User: What is the target, and how does the starting design sit on it?

Reply: The target is a 3'-5' exonuclease from Pteriomorphia, possibly just one domain of it, and the binder is a 125-residue nanobody. Numbering runs sequentially along each chain, without an antibody scheme. All the structures and outcomes here come from modelling, and none has been checked by experiment.

Target: MEEMQEEVNKKNDEKVQKRKEDIIKQKNTKFDKALQSAKQKFKEEKKEATSQVFDQIMNEQTKEMKFEGKLIYSSHTNDCNMLCEEIEMALCDLTEAFVGFDMEWPVSYRVGKEDKTALIQICTAPDTCYLFHISCMGCIPSNLKSLLLNKHIKKVGVNIESDIWKLERDFDIHVIDIIKNSMEDIGVLANKILGCKENWSLEGLVKHLFNHKINKDPILRKGDWSKYPLSEEQKCYAATDAYVSYKVYEKLVNM

Starting nanobody: QVQLVETGGGLVQAGGSLRLSCAASGRTFRAYYMAWFRQAPGTEREFVALIPPGGDTKYADSVKGRFVISRDNDKNMAYLQMNSLKSEDTAIYYCGAFYYSFNSGGGFELTEEYWGQGTQVTVSS

Modelled complex:
């Protein structure tokens, strides 16, 4: 009677002990999962905080990249021809001559219409930029055409091939030799030199390489580029794009 | 097995100089921002200096004119020259490498982040 009751009590104690062990095991599994989830959440919060701090540092007091050198504004055919001859003479002895290049034209709001190129910007040195206001000239002057076609002077810019094809549409210049031999897309070059695959804008290159910004004021960008004379703000804006293309190319080839 | 390893830390008297080096391995960091941060006991990690791929540097106000960050892309190295050291410069110094992806649609997003293990700099009076 007492021996049978003691054996039943012993079996019950063993069942209780096994249930306790199972509960502890389940709790330990839940604890391990919660610990791993907490570790992962901490990693994500640390990454987000670092990104916010670094973004603040990079954007704090960001310098503007802006042309402040000698700006040469030309609105007459004879003056443009003289200046372009001077540019070719200054660059003729360089083995790897290049210029920062950009173009401006008025915005057309009619569907399927695109105004002719009004301005061609050529940055020949860090301190020298030419603005050729060709809408005032009625045509592209012969020595400007010669400069653009010069295979020994590389034209550099972002999406520059699109601009070069526009020259053919607007002025009936045969541009295939420029495209093949004497232009460089600095976005494509940046991907090659840096070993990356980005879809670069000029602003993006300046931010990435220098942690600088450039003025992208939509009022200036969409201004009437055919109206004479250009404002001082328009001149600075236009010169800056060619200058920045020059500086980005110069940096990339010297990396 | 990307790795950043800091060297050049140690004990130095106030007014002295040290040069920290950050050796990168497992990948080239030519397209990366390189930076130095530091952490003193009981404080949060603070920015010291950065150098973009193009080389234009930025410094914390507390180190301007005393510290110079530089890089050598061919050797896959970043450096921090620390001059005129003060006791408040005592910290663990960390090298970081940061890749920002850009797309023309408007994103400039940190997509890769690497840290070294740190090197101790102790400035005694």
């Amino acid at each position: 009677m007492e021996e049978m009751q003691e054996e039943v009590n012993k079996k019950n104690d063993e069942k209780v002990q096994k249930r306790k062990e199972d509960i502890i095991k389940q709790k330990n599994t839940k604890f391990d999962k919660a610990l791993q989830s907490a570790k992962q959440k901490f990693k994500e919060e640390k990454k987000e905080a670092t990104s916010q701090v670094f973004d603040q540092i990079m954007n704090e007091q960001t310098k503007e990249m802006k042309f402040e050198g000698k700006l040469i504004y030309s609105s007459h055919t004879n003056d443009c021809n003289m200046l372009c001859e001077e540019i070719e003479m200054a660059l003729c002895d360089l083995t790897e001559a290049f210029v920062g290049f950009d173009m401006e034209w008025p915005v057309s709001y009619r569907v399927g219409k695109e105004d002719k190129t009004a301005l061609i910007q050529i940055c020949t040195a860090p301190d020298t930029c030419y603005l050729f206001h060709i809408s005032c000239m009625g045509c592209i002057p012969s020595n400007l055409k010669s400069l653009l076609l010069n295979k020994h002077i590389k034209k550099v810019g972002v999406n520059i091939e699109s601009d070069i094809w526009k020259l053919e549409r607007d002025f009936d210049i045969h541009v295939i030799d420029i495209i093949k031999n004497s232009m460089e897309d600095i976005g494509v070059l940046a991907n090659k030199i840096l070993g990356c695959k980005e879809n670069w804008s000029l602003e993006g290159l300046v931010k990435h390489l220098f942690n600088h910004k450039i003025n992208k004021d939509p009022i200036l960008r969409k201004g009437d580029w055919s109206k004479y004379p250009l404002s001082e703000e328009q001149k600075c804006y236009a010169a800056t794009d060619a200058y920045v293309s020059y500086k980005v190319y110069e940096k990339l080839v010297n990396m | 097995q990307v790795q950043l390893v800091e060297t050049g830390g140690g004990l130095v008297q106030a007014g002295g100089s040290l040069r920290l080096s950050c050796a990168a391995s497992g990948r080239t960091f030519r397209a990366y921002y390189m930076a130095w941060f530091r952490q003193a006991p009981g404080t949060e990690r603070e920015f010291v200096a950065l150098i973009p791929p193009g080389g234009d540097t930025k410094y914390a106000d507390s180190v301007k004119g005393r510290f110079v960050i530089s890089r050598d892309n061919d050797k896959n190295m970043a450096y921090l020259q620390m001059n005129s050291l003060k006791s408040e410069d005592t910290a663990i110094y960390y090298c970081g490498a940061f890749y920002y992806s850009f797309n023309s649609g408007g994103g400039f997003e940190l997509t890769e982040e690497y840290w070294g293990q740190g090197t101790q700099v102790t400035v005694s009076s």

The nanobody spans two parts of the target. One is a helix displaying F54, I57 and M58, met by binder Y33, F37, F47, L50, F98 and Y100. The other runs from target L194 to H212. There, CDR1 and CDR2 settle around target K207 to H212, while CDR3 hydrogen-bonds to target E198 and rests against W200.

User: Does Y99F+F102L weaken the interaction between the binder and the target?

Reply: Yes, it is predicted to weaken it greatly. In CDR3, binder Y99 hydrogen-bonds to target E198, while binder F102 reaches the same glutamate through its backbone and lays its ring against target W200 and G204. The mutant removes the hydroxyl at 99 and the ring at 102, and it cannot be placed reliably on the target. Either loss could matter, and this pair alone cannot separate them. The starting design remains the incumbent, meaning the best so far.

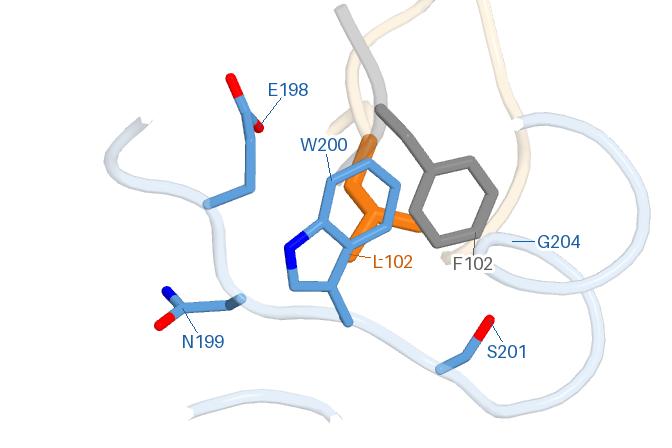
The F102L substitution near target E198, W200 and G204, with the old side chain in gray, the new one in orange and target residues in blue. The close-ups each come from a single predicted structure, whose polar contacts are dashed; the discussion ignores those that don't recur across predictions.

User: Indicate whether D56N raises, lowers, or preserves binding to the target.

Reply: It lowers predicted binding. Binder D56, in CDR2, lies against target H212 and hydrogen-bonds to it. Asparagine has nearly the same shape but no charge, so the carboxylate may be what suits this histidine. That is tentative, because the mutant has no dependable pose to inspect. D56 stays.

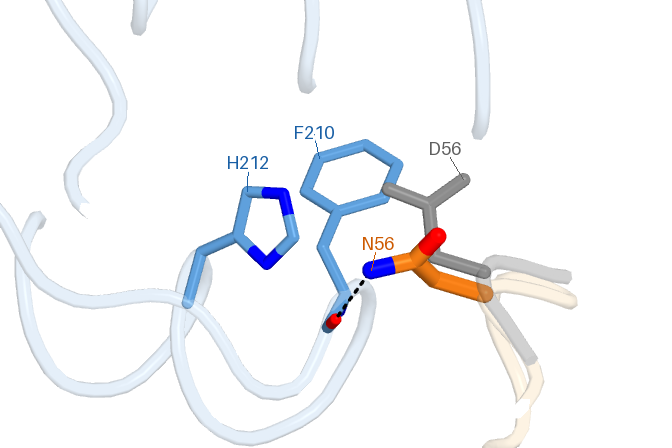
The D56N substitution beside target F210 and H212.

User: In what direction, if any, would S101Y move binding?

Reply: In neither; predicted binding stays about where it is. Serine at this CDR3 position hydrogen-bonds to target E198, whereas tyrosine leans against that residue instead. Elsewhere, binder Y100 stops packing against target D55, and binder E113 leaves target T50. The new packing may offset these losses, which suggests the serine's bond is replaceable. The incumbent is unchanged.

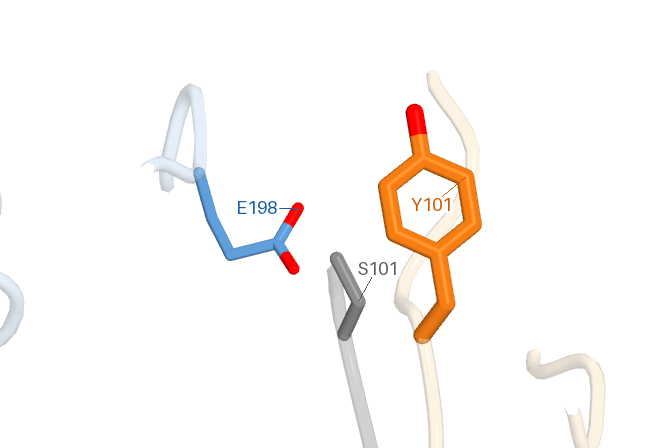
The S101Y substitution next to target E198.

User: Is the G54L+L110K mutant predicted to strengthen or weaken binding?

Reply: It is predicted to weaken it sharply. Binder G54, in CDR2, comes close enough for its backbone to hydrogen-bond with the backbone of target L209 and with target K251. Binder L110, in CDR3, touches target S51. Leucine could crowd the close approach at 54, and lysine could be an awkward charge against the helix. No convincing pose emerges and neither substitution is isolated, so both explanations are conjecture. Both are dropped.

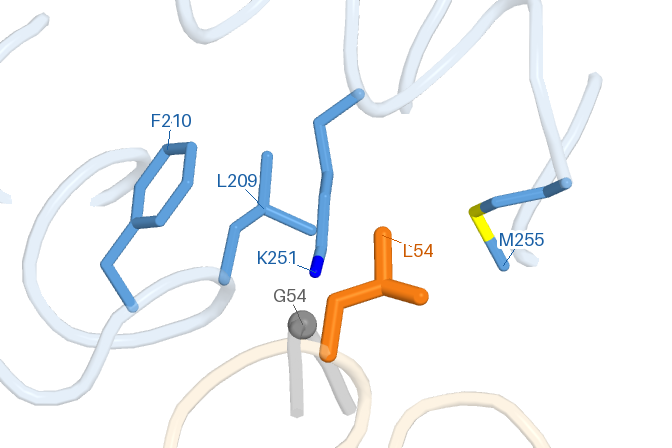
The G54L substitution near target L209, F210, K251 and M255.

User: Give me a call on K58L: keep, cut, or indifferent?

Reply: Cut; modelled binding worsens. Binder K58, in CDR2, hydrogen-bonds to the backbone of target I57 and E60. Leucine has no side-chain donor and simply rests against target Q61. Binder F102 gains contact with target S201, but framework F37 loses target I57. The likely lesson is that exposed backbone carbonyls are better served by a long hydrogen-bond donor than by a hydrocarbon.

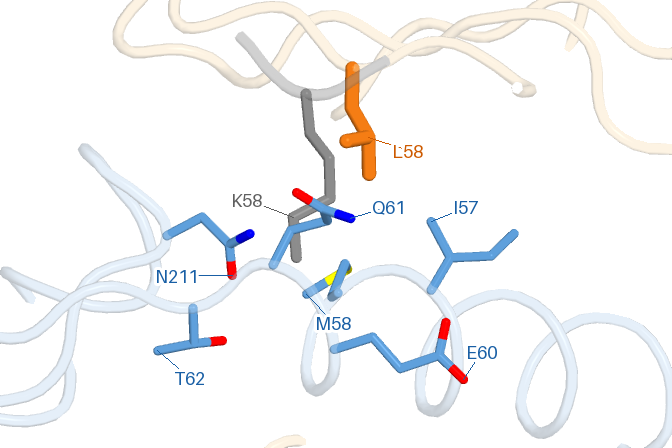
The K58L substitution near target I57, E60 and Q61.

User: If P52Q were adopted, would it be worth keeping for binding purposes?

Reply: Not especially; computed binding barely changes. Binder P52, in CDR2, sits against target F210. Glutamine instead hydrogen-bonds to the backbone of target H208 and L209 and touches N211, and the nanobody shifts. Among the gains, binder K58 forms a salt bridge with target E60, and binder A31 reaches target C196. Against that, binder G54 loses its bond to target L209, and binder Y33 and F37 each lose a contact. It looks like an even trade, and proline stays.

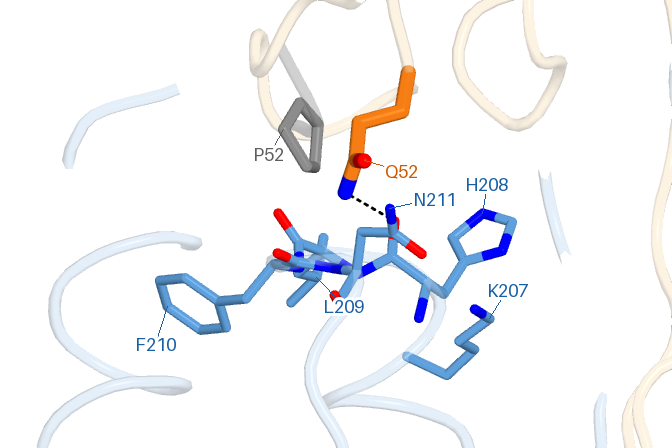
The P52Q substitution beside target H208, L209, F210 and N211.

User: Does G54P+F108Y weaken the interaction?

Reply: Yes, the prediction is a weaker interaction. Proline removes the backbone NH at binder position 54 and restricts the loop where glycine bonds to target L209 and K251. Tyrosine adds a hydroxyl to binder F108, a CDR3 ring lying against target M58 and K207. Either could disturb the fit, but the mutant's placement is too uncertain to say. Both mutants that replace G54 fare worse, though each carries a second substitution. The incumbent stands.

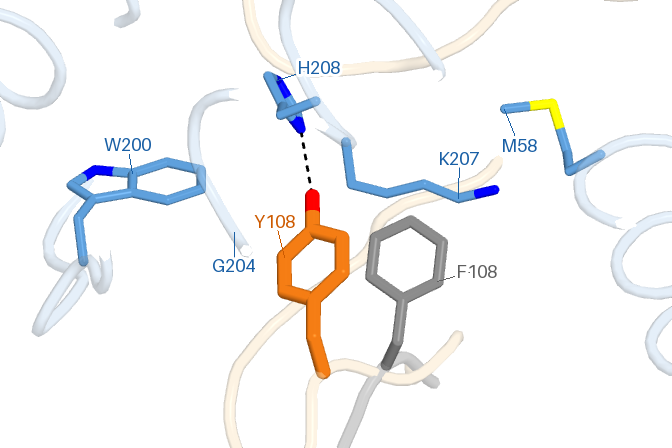
The F108Y substitution near target M58, W200, K207 and H208.

User: Indicate whether F102L alone raises, lowers, or preserves binding.

Reply: It roughly preserves predicted binding. Leucine keeps the backbone bond to target E198 and the contact with W200, giving up G204. Binder K58 also trades its backbone bonds for contact with target Q61, close to the like charge of K63. Position 102 apparently does not need a ring. The decline of Y99F+F102L therefore points toward Y99F, or toward the combination. The starting design is still the incumbent.

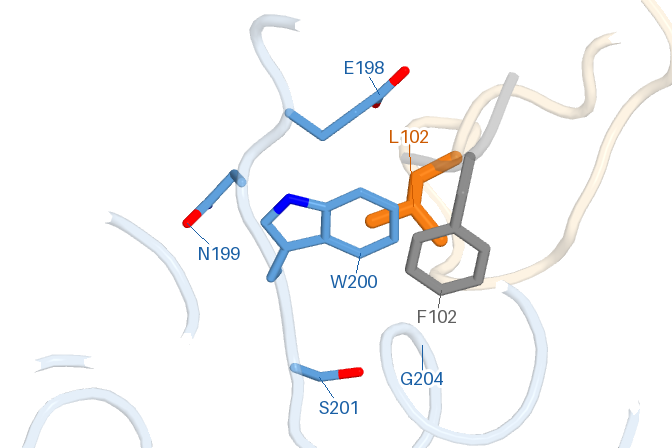
The F102L substitution on its own, near target E198, W200 and G204.

User: In what direction, if any, would F102I move binding?

Reply: Upward, according to the predictions. Like leucine, isoleucine keeps the backbone bond to target E198 and the contact with W200 while letting go of G204, but it also packs against E198 itself. Since leucine is the same size and brings no gain, shape seems to be the difference: branching nearer the backbone may fit this spot better or steady the loop. The F102I mutant becomes the incumbent.

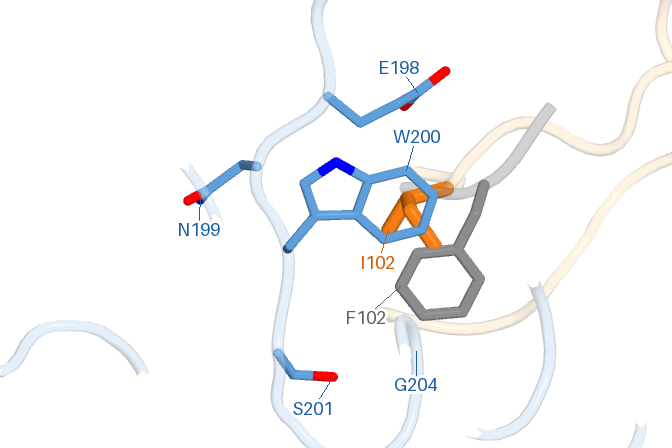
The F102I substitution near target E198, W200 and G204.

User: Is the G107D mutant predicted to strengthen or weaken binding?

Reply: It is predicted to strengthen it. Neither glycine nor aspartate at this CDR3 position holds a lasting contact with the target, and the only other change is a lost hydrogen bond between binder Y33 and the backbone of target H208. The contacts do not explain the gain, though replacing glycine might make the loop less floppy. G107D joins F102I in the incumbent.

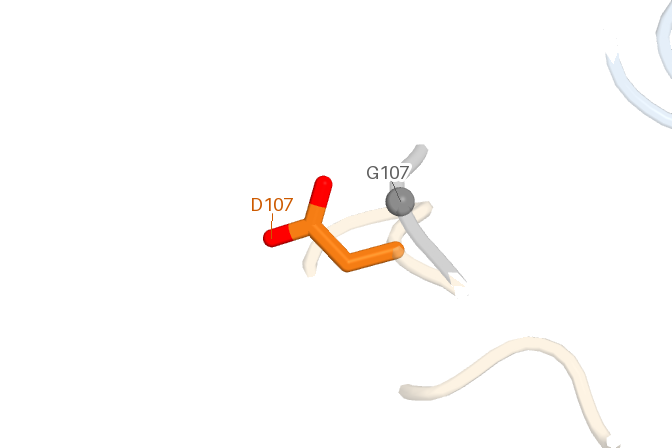
The G107D substitution, with no target residue near enough to be drawn.

User: What is your call on K58R+S104H: keep, cut, or indifferent?

Reply: Keep; predicted binding improves. In the incumbent, binder K58 bonds to the backbone of target I57, M58 and E60. Arginine instead bonds to the backbone of target Q61, F210 and N211, and also to H212, bridging both parts of the site despite the nearby positive charge of target K63. Binder D56 loses its own bond to H212, and binder F108 leaves target G204.

Position 104, in CDR3, makes no consistent target contact as serine or histidine. Arginine's broad array of donors is a plausible explanation, but without separate mutants the credit belongs to the pair. Both are carried forward.

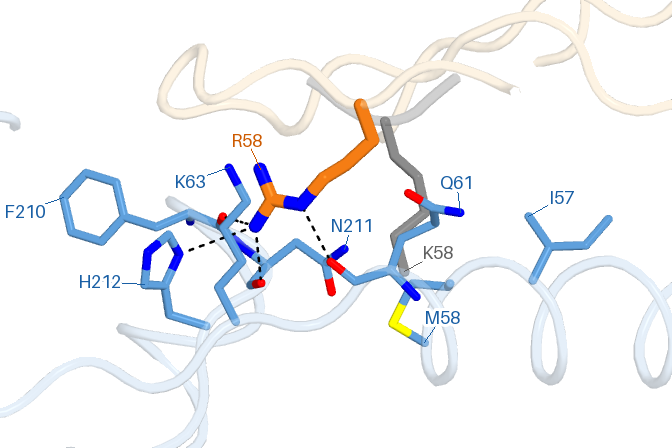
The K58R substitution among target Q61, K63, F210, N211 and H212.

User: If Y99R were adopted, would it be worth keeping?

Reply: No, modelled binding declines steeply. Arginine replaces the hydrogen bond from binder Y99 to target E198 with a salt bridge. Binder Y33, F108 and L110 gain contacts, while binder D56 and R58 each lose one with target F210. These changes do not clearly account for so large a drop. Taken with Y99F+F102L, the result suggests that this position needs both ring and hydroxyl, and that an opposite charge is no substitute. Y99 stays.

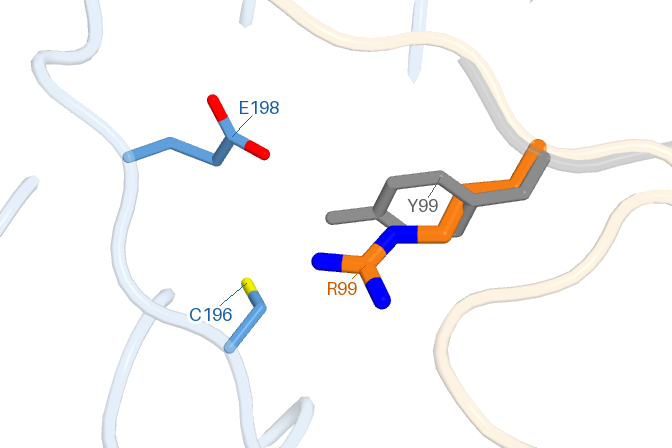
The Y99R substitution near target C196 and E198.

User: Does F108P weaken the interaction?

Reply: Yes, by a wide margin in the predictions. In the incumbent, binder F108 lies against target M58, K207 and H208, touching both parts of the site. The mutant has no trustworthy pose. Proline probably leaves that space unfilled, and it may also bend CDR3 out of shape. F108 is retained.

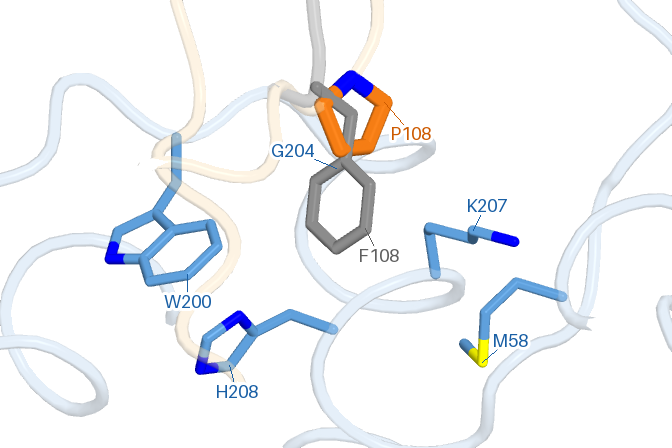
The F108P substitution near target M58, K207 and H208.

User: Indicate whether P52F raises, lowers, or preserves binding.

Reply: It lowers predicted binding considerably. Binder P52 now nestles against target F210 and N211. Phenylalanine keeps N211 but swaps F210 for target I57, and the nanobody shifts. Binder A31, F47 and R58 pick up contacts, yet A31 loses its bond to target H208, and binder Y33 loses both its bond to the K207 backbone and its contact with H208. Glutamine also shifts the pose but supplies backbone bonds in return, whereas the rigid ring seems to displace CDR1 without such compensation. The incumbent holds.

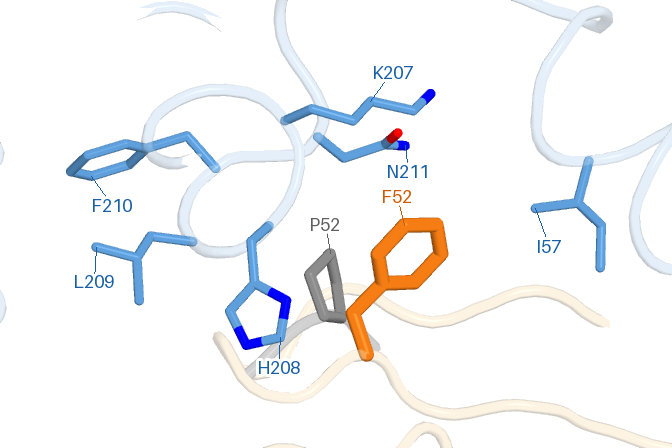
The P52F substitution near target I57, H208, F210 and N211.

User: Which design comes out best overall?

Reply: The one carrying K58R+F102I+S104H+G107D. It is predicted to bind far better than the starting design, with moderate confidence in its modelled interface.

Final nanobody: QVQLVETGGGLVQAGGSLRLSCAASGRTFRAYYMAWFRQAPGTEREFVALIPPGGDTRYADSVKGRFVISRDNDKNMAYLQMNSLKSEDTAIYYCGAFYYSINHGGDFELTEEYWGQGTQVTVSS

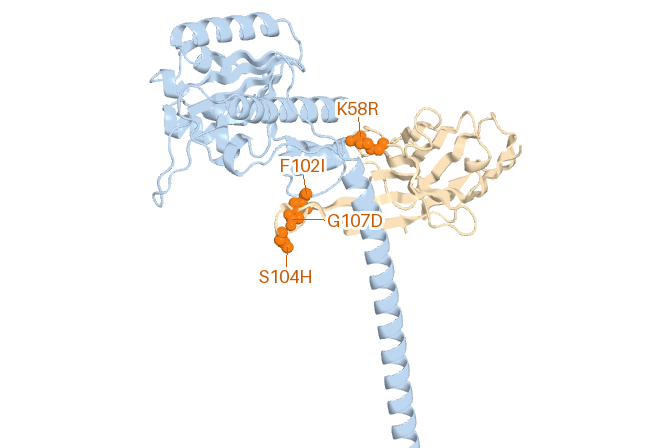
The whole final complex, with the target in pale blue, the binder in pale orange and the side chains that differ from the start as orange spheres.

User: What does this target want from a binder?

Reply: The predictions favor aromatic and hydrophobic cover over target F54, I57 and M58, supplied by binder Y33, F37, F47, L50, F98 and Y100, with F108 spanning from target M58 to K207 and H208. Around target E198 and W200, they favor tyrosine at binder position 99 and isoleucine at 102, while 101 accepts serine or tyrosine.

In CDR2 they favor proline at 52, with glutamine tolerated, aspartate at 56 beside target H212, and a long donor such as arginine at 58 to reach the target's backbone. Glycine at 54 is the cautious choice, although that evidence comes from paired substitutions. D107 helps in the models without a steady target contact, and H104 is supported only alongside R58.

They disfavor phenylalanine at 52, asparagine at 56, leucine at 58, arginine and probably phenylalanine at 99, and proline at 108. A new salt bridge or a bulkier side chain does not by itself mean better predicted binding on this surface.